# Designing a minibinder against a phenylacetic acid degradation protein

The target was a bacterial phenylacetic acid degradation protein.

Target sequence: MKLEEQIDQALATLLPGHLGIRIEKASPEEVVGSLIVEERLCTYGGILHGGSVMALADTLGGVGAFLNLPPDRRTSTVESKTNFVRAAKIGTKVTATSRLMNKGRTLTLWQTEVRDAEGNLLALVSQTQMVVPA

Starting binder sequence: SRREEAEELAEKAKSDPAAAFALAAIFSAVIQERDEELLEELVSSPELRDYFERHRFMRGVYERAERLLRRLRQ

This is the structural model for those sequences.
Amino acid sequence: MKLEEQIDQALATLLPGHLGIRIEKASPEEVVGSLIVEERLCTYGGILHGGSVMALADTLGGVGAFLNLPPDRRTSTVESKTNFVRAAKIGTKVTATSRLMNKGRTLTLWQTEVRDAEGNLLALVSQTQMVVPA
Amino acid sequence: SRREEAEELAEKAKSDPAAAFALAAIFSAVIQERDEELLEELVSSPELRDYFERHRFMRGVYERAERLLRRLRQ
């Protein structure tokens, strides 16, 4: 079983699984994931809820940070900021790409681009993860 | 066996975070299958219990396995 499938299985019964988030690529430098915009993920007007976008990005940055952990450590989200640029409608496959921007001794910084199937930017997310004792 | 595989992954996970996902995936799959025999094998391992006690981030799936096993035994 590939790492991406193992992550999906580990998250299957948790929030990311319930939202239909799928990990397409996982590495210490880059994590790619997607979801399909279903009505249950939307707000009024058949538009993907901003919270669903934030959950997608948070999952990816969290996975990336986890893959960078030293032994006997865990990671915790300190901050996540989302700039929403464009709405995504029901039926759209939304793909997010999270990239490690900086790795320090106690912090990792992730930037996530969320795009529709046509490549249009839907959101830009900056996320800080803190390395803490296990 | 599934237990031996999980114990090997727990040892590897001490230095390789990817192995922690593999270990959590085993537990998640056994929980979803509601496999009482495999749940007993995993939960009775002192090595796995010690790993999850030390790794709070992953502890939830182990605790869920324990609760499911208790429920299946009633």

All structures and binding effects described here came from computational prediction, not from laboratory measurement.

Round 1. For F21M, A22E, S28K and F57Y, predicted affinity fell far below that of the template, the best design so far. In the template, Phe21 nestled against target Leu3, Ile7, Val63, Phe66 and Leu67, while Ser28 hydrogen-bonded to target Gln9. The variant could not be placed reliably, so the loss could not be traced to one mutation.

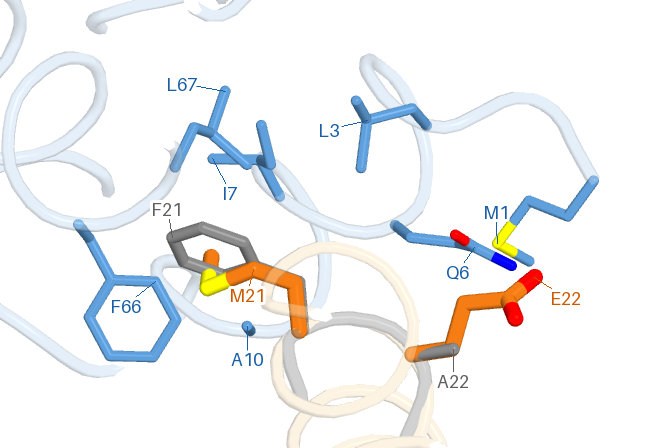
F21M and A22E, overlaid on the template's pose near target Leu3, Gln6, Ile7 and Phe66, with old side chains gray, new ones orange and target residues blue. Here and below, any dashes link polar atoms that lie close in one sampled model; the text follows the consensus of the predictions, so the two can differ.

Round 2. The sequence containing P17L, F21W, S28N and F57W was predicted to bind much more loosely. Pro17 had rested on target Phe66 and Leu67, and Phe57 on target Phe66 and Arg74. All the replacements were larger, so crowding was plausible, but no dependable complex emerged to show it.

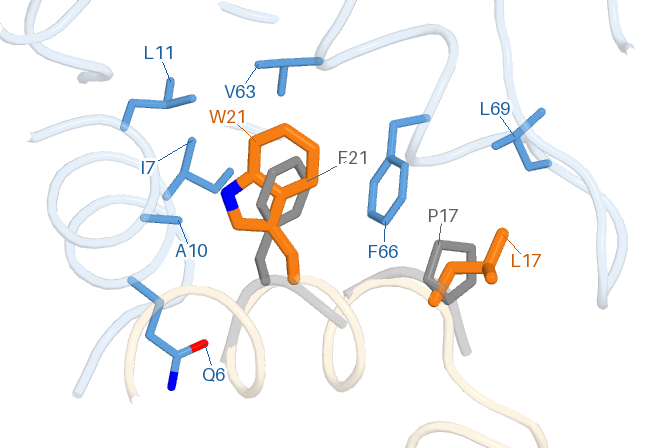
F21W and P17L near target Ile7, Val63, Phe66 and Leu69.

Round 3. With P17M and A24N, the target was expected to be held far more weakly. A flexible chain replaced the compact proline beside target Phe66 and Leu67, and a polar amide replaced an alanine that grazed target Ala10. Either might have disturbed these nonpolar contacts, though the variant's position was uncertain.

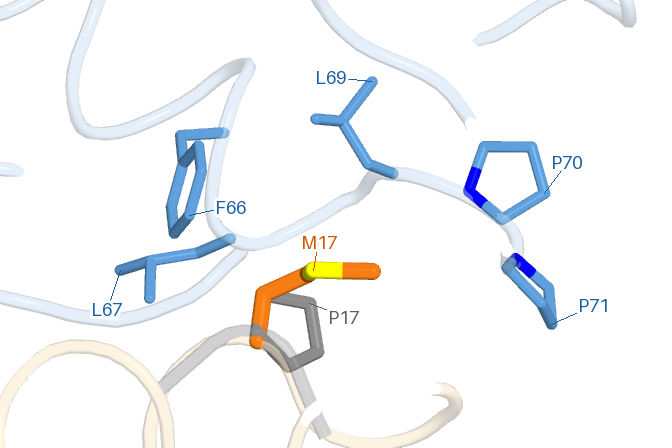
P17M near target Phe66, Leu67 and Pro71.

Round 4. Carrying A20V and A29K, the binder was predicted to bind much like the template, which was retained. Val20 lay against target Phe66 and Lys29 against target Gln9, just as the alanines had. Both sites apparently had room for these larger side chains.

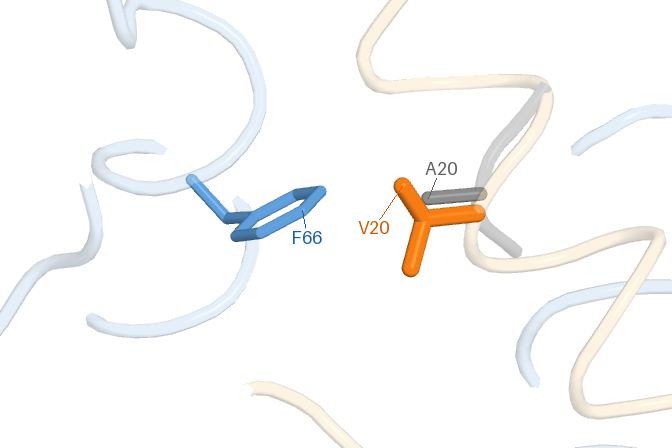
A20V beside target Phe66.

Round 5. The variant with A24D and R56K bound far less strongly in the prediction. Lys56 left target Arg74, near which Arg56 had placed a like charge, but Asp24 pressed against target Ala10. Binder Phe21 shifted from target Val63 and Leu67 toward Gln6 and Ala10. Putting a carboxylate against a nonpolar surface may have cost more than any relief of repulsion gained.

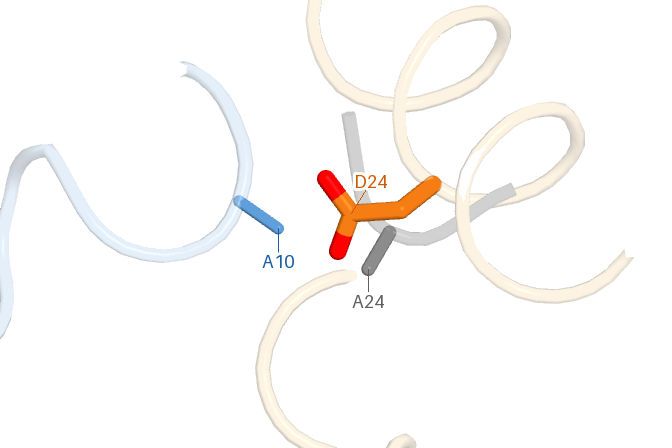
A24D beside target Ala10.

Round 6. For F21M and M58A, computed affinity declined steeply. Met21 reached target Gln6, Ile7 and Phe66 but gave up Leu3, Val63 and Leu67. Ala58 lost the methionine's contact with target Phe66, and binder Ala20 also came away from that ring. Thinner coverage of the hydrophobic patch was a likely cause.

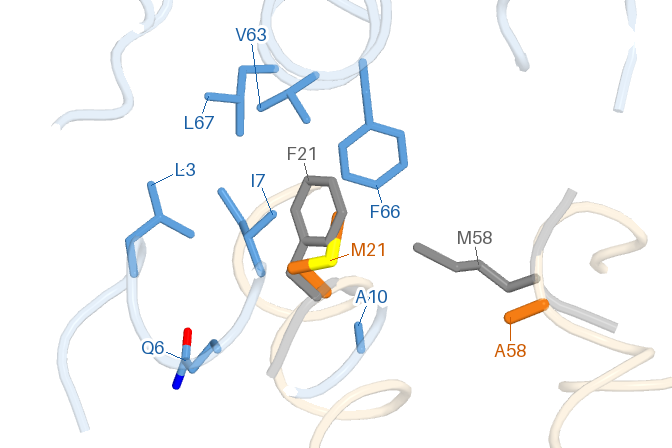
F21M and M58A with target Leu3, Ile7, Val63, Phe66 and Leu67.

Round 7. The sequence containing A29K and F57H was predicted to bind more tightly and became the template. Lys29 still leaned on target Gln9, and His57 met target Phe66 and Arg74 as phenylalanine had. The smaller, more polar ring may have suited the arginine's surroundings. Round 4, where A29K accompanied no gain, pointed toward F57H without isolating it.

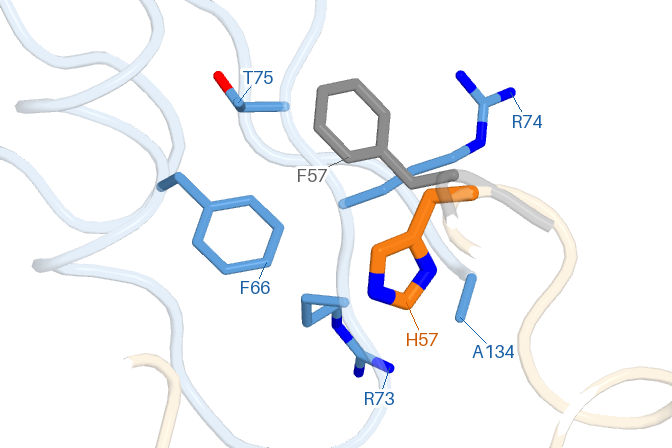
F57H near target Phe66, Arg74 and Ala134.

Round 8. With A22T, A24N, A25L and K29H, the modelled hold on the target became far weaker. Ala22, Ala24, Ala25 and Lys29 had faced the target helix bearing Gln6, Gln9 and Ala10. Enlarging the alanines could have pushed the helices apart, but there was no trustworthy arrangement to inspect.

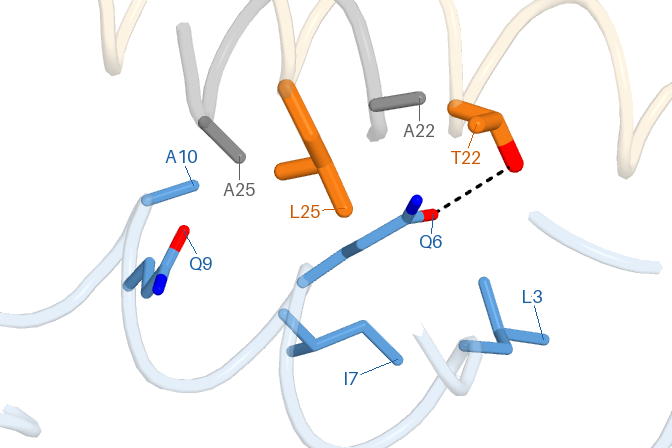
A25L and A22T near target Gln6, Gln9 and Ala10.

Round 9. Carrying F21I and L38H, the binder was predicted to outperform the template, and both mutations were carried forward. Ile21 kept target Leu3, Ile7 and Phe66, added Gln6, and released Val63 and Leu67. Position 38 made no lasting target contact before or after. A compact, branched hydrophobe perhaps fitted better than phenylalanine or methionine, although L38H could have contributed indirectly.

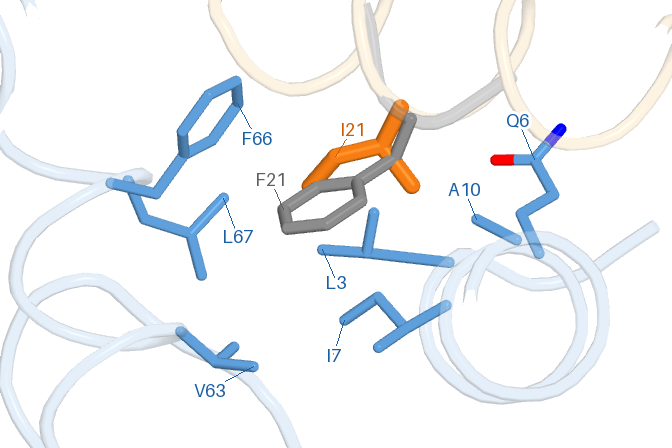
F21I among target Leu3, Gln6, Ile7 and Phe66.

Round 10. The variant with A18F, S28W, K29E and H57A was computed to bind far less strongly, and its placement was unresolved. Ser28 had hydrogen-bonded to the backbone of target Gln9 and sat against Ala10, a space probably too tight for tryptophan. The charge reversal beside target Gln9, the lost ring beside Arg74 and the added bulk near Leu3 were also candidate causes.

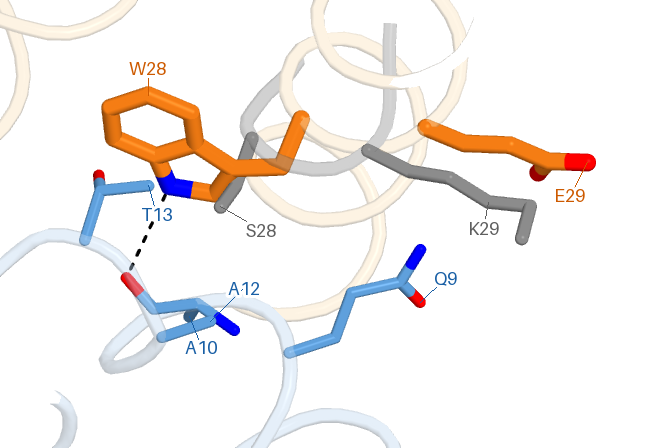
S28W and K29E near target Gln9, Ala10 and Thr13.

Round 11. For A25N and K29Y, predicted affinity dropped sharply, and no convincing complex formed. Ala25 had fitted against target Gln6 and Gln9, with Lys29 also on Gln9. Together with round 8, this suggested that position 25 needed to stay small, although both rounds also put a ring at position 29.

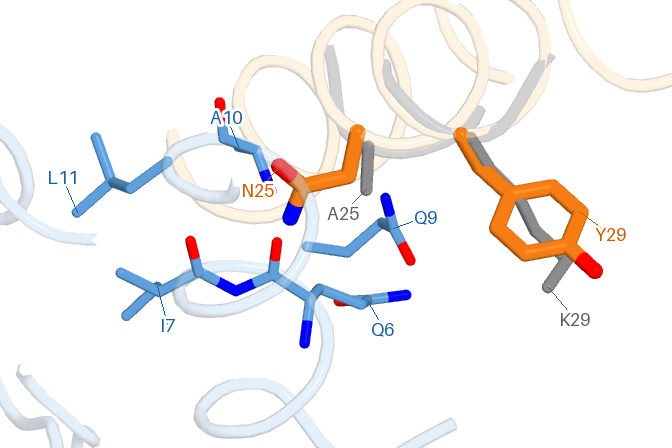
A25N and K29Y, overlaid on the template's pose near target Gln6, Gln9 and Ala10.

Round 12. The sequence containing S15T, A24M, V30A and F52Y bound more tightly in the prediction and became the template. Met24 brushed target Phe66 as well as Ala10, and binder His57 gained contact with target Ala134. Thr15 only skimmed target Pro71, like the serine, while positions 30 and 52 stayed off the interface. Nonpolar methionine may have suited position 24 better than asparagine or aspartate, but these modest changes did not establish which mutation helped.

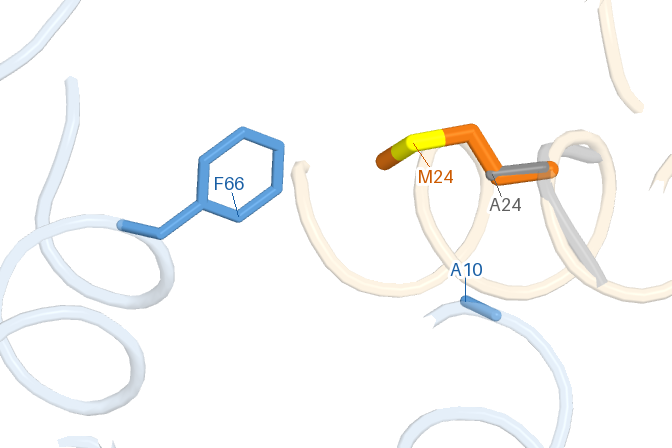
A24M near target Ala10 and Phe66.

Round 13. With A22K, S28T, K29R and M58F, the target was expected to be held much more weakly. Threonine kept a hydroxyl but added a methyl where Ser28 met target Gln9 and Ala10, and a rigid ring replaced Met58 against target Phe66. Lacking a credible pose, neither could be separated from the mutations beside target Gln6 and Gln9.

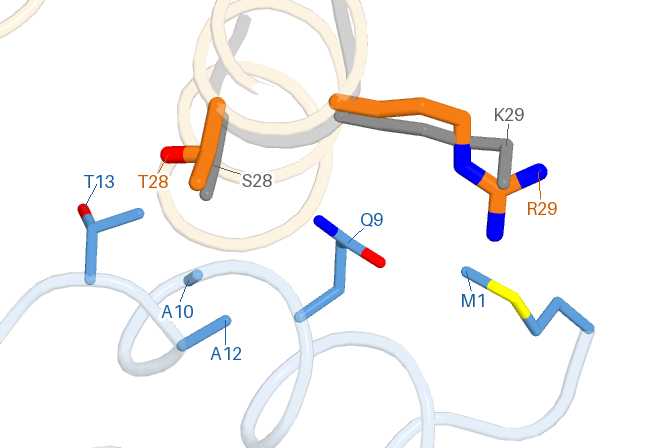
S28T and K29R near target Gln9, Ala10 and Thr13.

Round 14. Carrying E53A and E63D, the binder was predicted to bind about as well as the template, which stayed in place. Neither position engaged the target consistently before or after, which fitted the lack of effect.

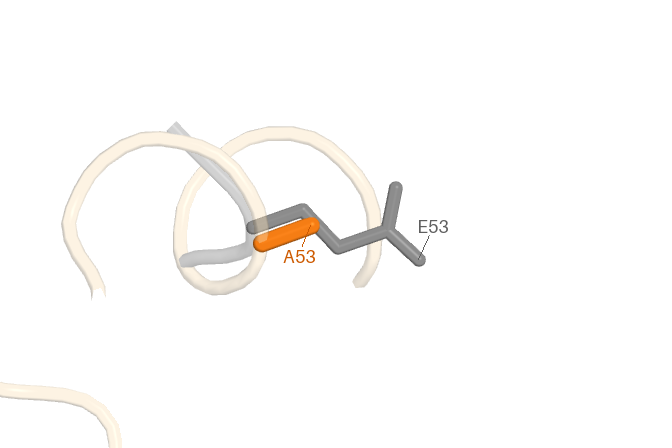
E53A, with no target residue close enough to be drawn.

Round 15. The variant with S28L and R64H was modelled as binding far less strongly. Leu28 touched target Gln9 and Ala10 but lost the backbone hydrogen bond, and His64 lost the arginine's hydrogen bond to target Thr13. Binder Ala25 and Lys29 slipped off Gln9, and Ala20 off target Phe66. A new hydrogen bond from binder His55 to target Asp72 apparently could not compensate.

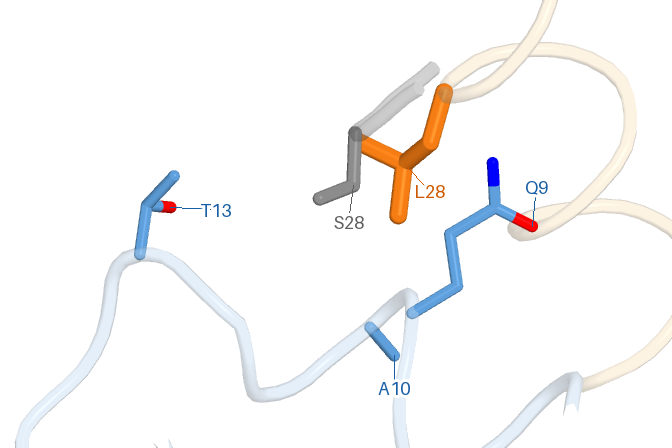
S28L beside target Gln9, Ala10 and Thr13.

Round 16. For A20L and S28G, computed affinity showed a large decline. Gly28 scarcely reached target Gln9 and lost the serine's hydrogen bond. Leu20 stayed on target Phe66, but binder Met58 left that ring as His57 moved onto it from target Ala134, and binder Arg56 approached the like-charged target Arg74. Smallness alone seemed insufficient at position 28, though the leucine may also have disturbed the packing.

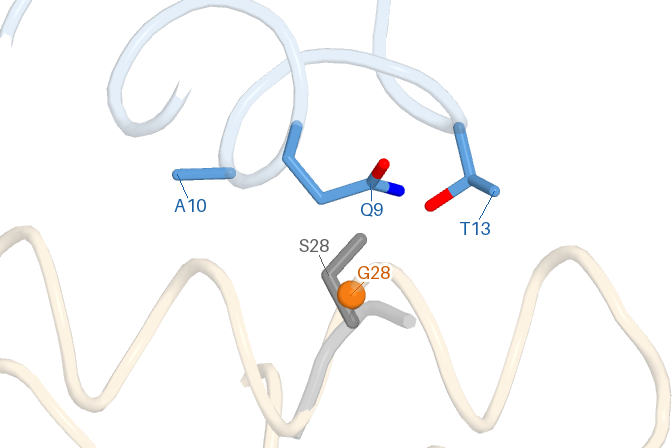
S28G near target Gln9, Ala10 and Thr13.

Round 17. The sequence containing A20V and A22H was predicted to bind with roughly unchanged tightness and was not carried forward. Val20 again rested on target Phe66. His22 packed against and hydrogen-bonded to target Gln6, which alanine had only grazed. The new bond perhaps merely replaced bonds to water.

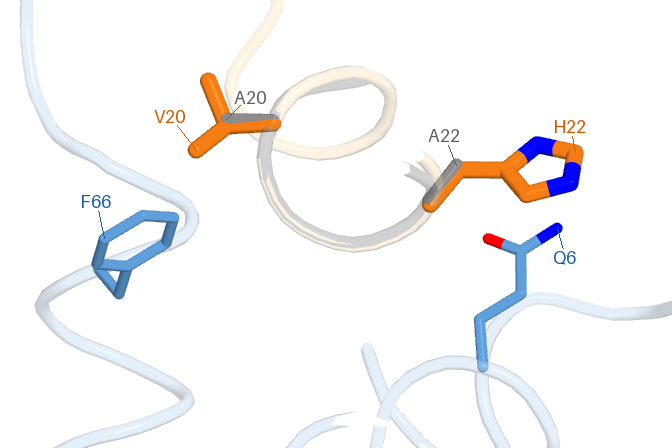
A20V and A22H beside target Phe66 and Gln6.

Round 18. With A20Q, I21N, A22M and K29L, the predicted hold on the target was far weaker, and the binder sat differently. Gln20 left target Phe66, while Asn21 abandoned the isoleucine's hydrophobic site for target Pro28 and a hydrogen bond to the Leu67 backbone. Met22 met target Leu3 and Pro28, and Leu29 moved from target Gln9 to Gln6 and Phe66. Making positions 20 and 21 polar probably removed the anchor for the original orientation.

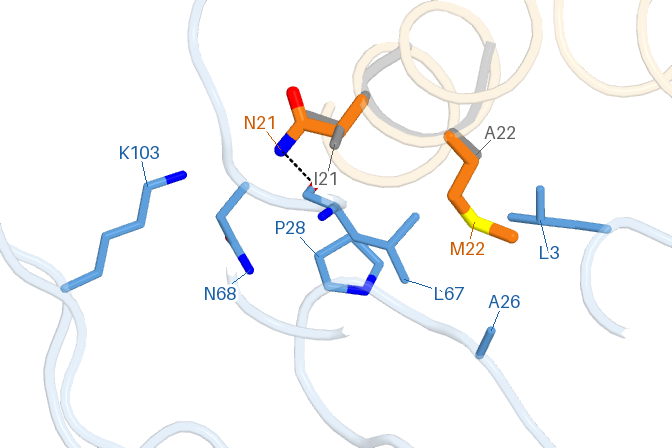
I21N and A22M near target Leu3, Pro28 and Leu67, with the old binder overlaid on the new pose.

The best design overall came from round 12. It carried S15T, F21I, A24M, A29K, V30A, L38H, F52Y and F57H, had a confidently modelled interface, and was predicted to bind far better than the starting binder.

Final binder sequence: SRREEAEELAEKAKTDPAAAIALMAIFSKAIQERDEEHLEELVSSPELRDYYERHRHMRGVYERAERLLRRLRQ

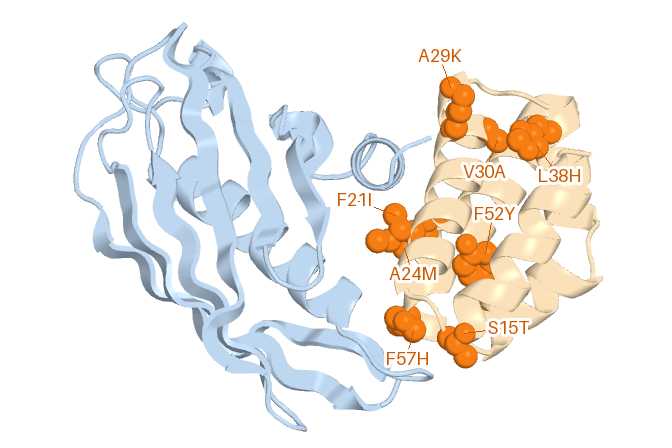
The whole final complex, with the target pale blue, the binder pale orange and side chains that differ from the start as orange spheres.

The predictions favored nonpolar coverage of the target patch formed by Leu3, Ile7, Phe66 and Leu67. Binder Ile21 supplied a branched hydrophobe, supported by Pro17, alanine or valine at position 20, and Met58, with Met24 at the margin.

Along the target's first helix, they favored a small Ala25 against Gln6 and Gln9, and Ser28 hydrogen-bonded to the Gln9 backbone. Binder Lys29 rested on Gln9, while Gln32 and Arg64 hydrogen-bonded to target Gln9 and Thr13, respectively. Beside target Arg74 and Ala134, the preferred designs carried histidine at position 57.

Because mutations always came in groups, the warnings remained inferences. Every variant that replaced Ser28 had much weaker predicted binding. The predictions also argued against replacing Pro17, shortening Met58, enlarging Ala25, or placing polar side chains at positions 20, 21 and 24.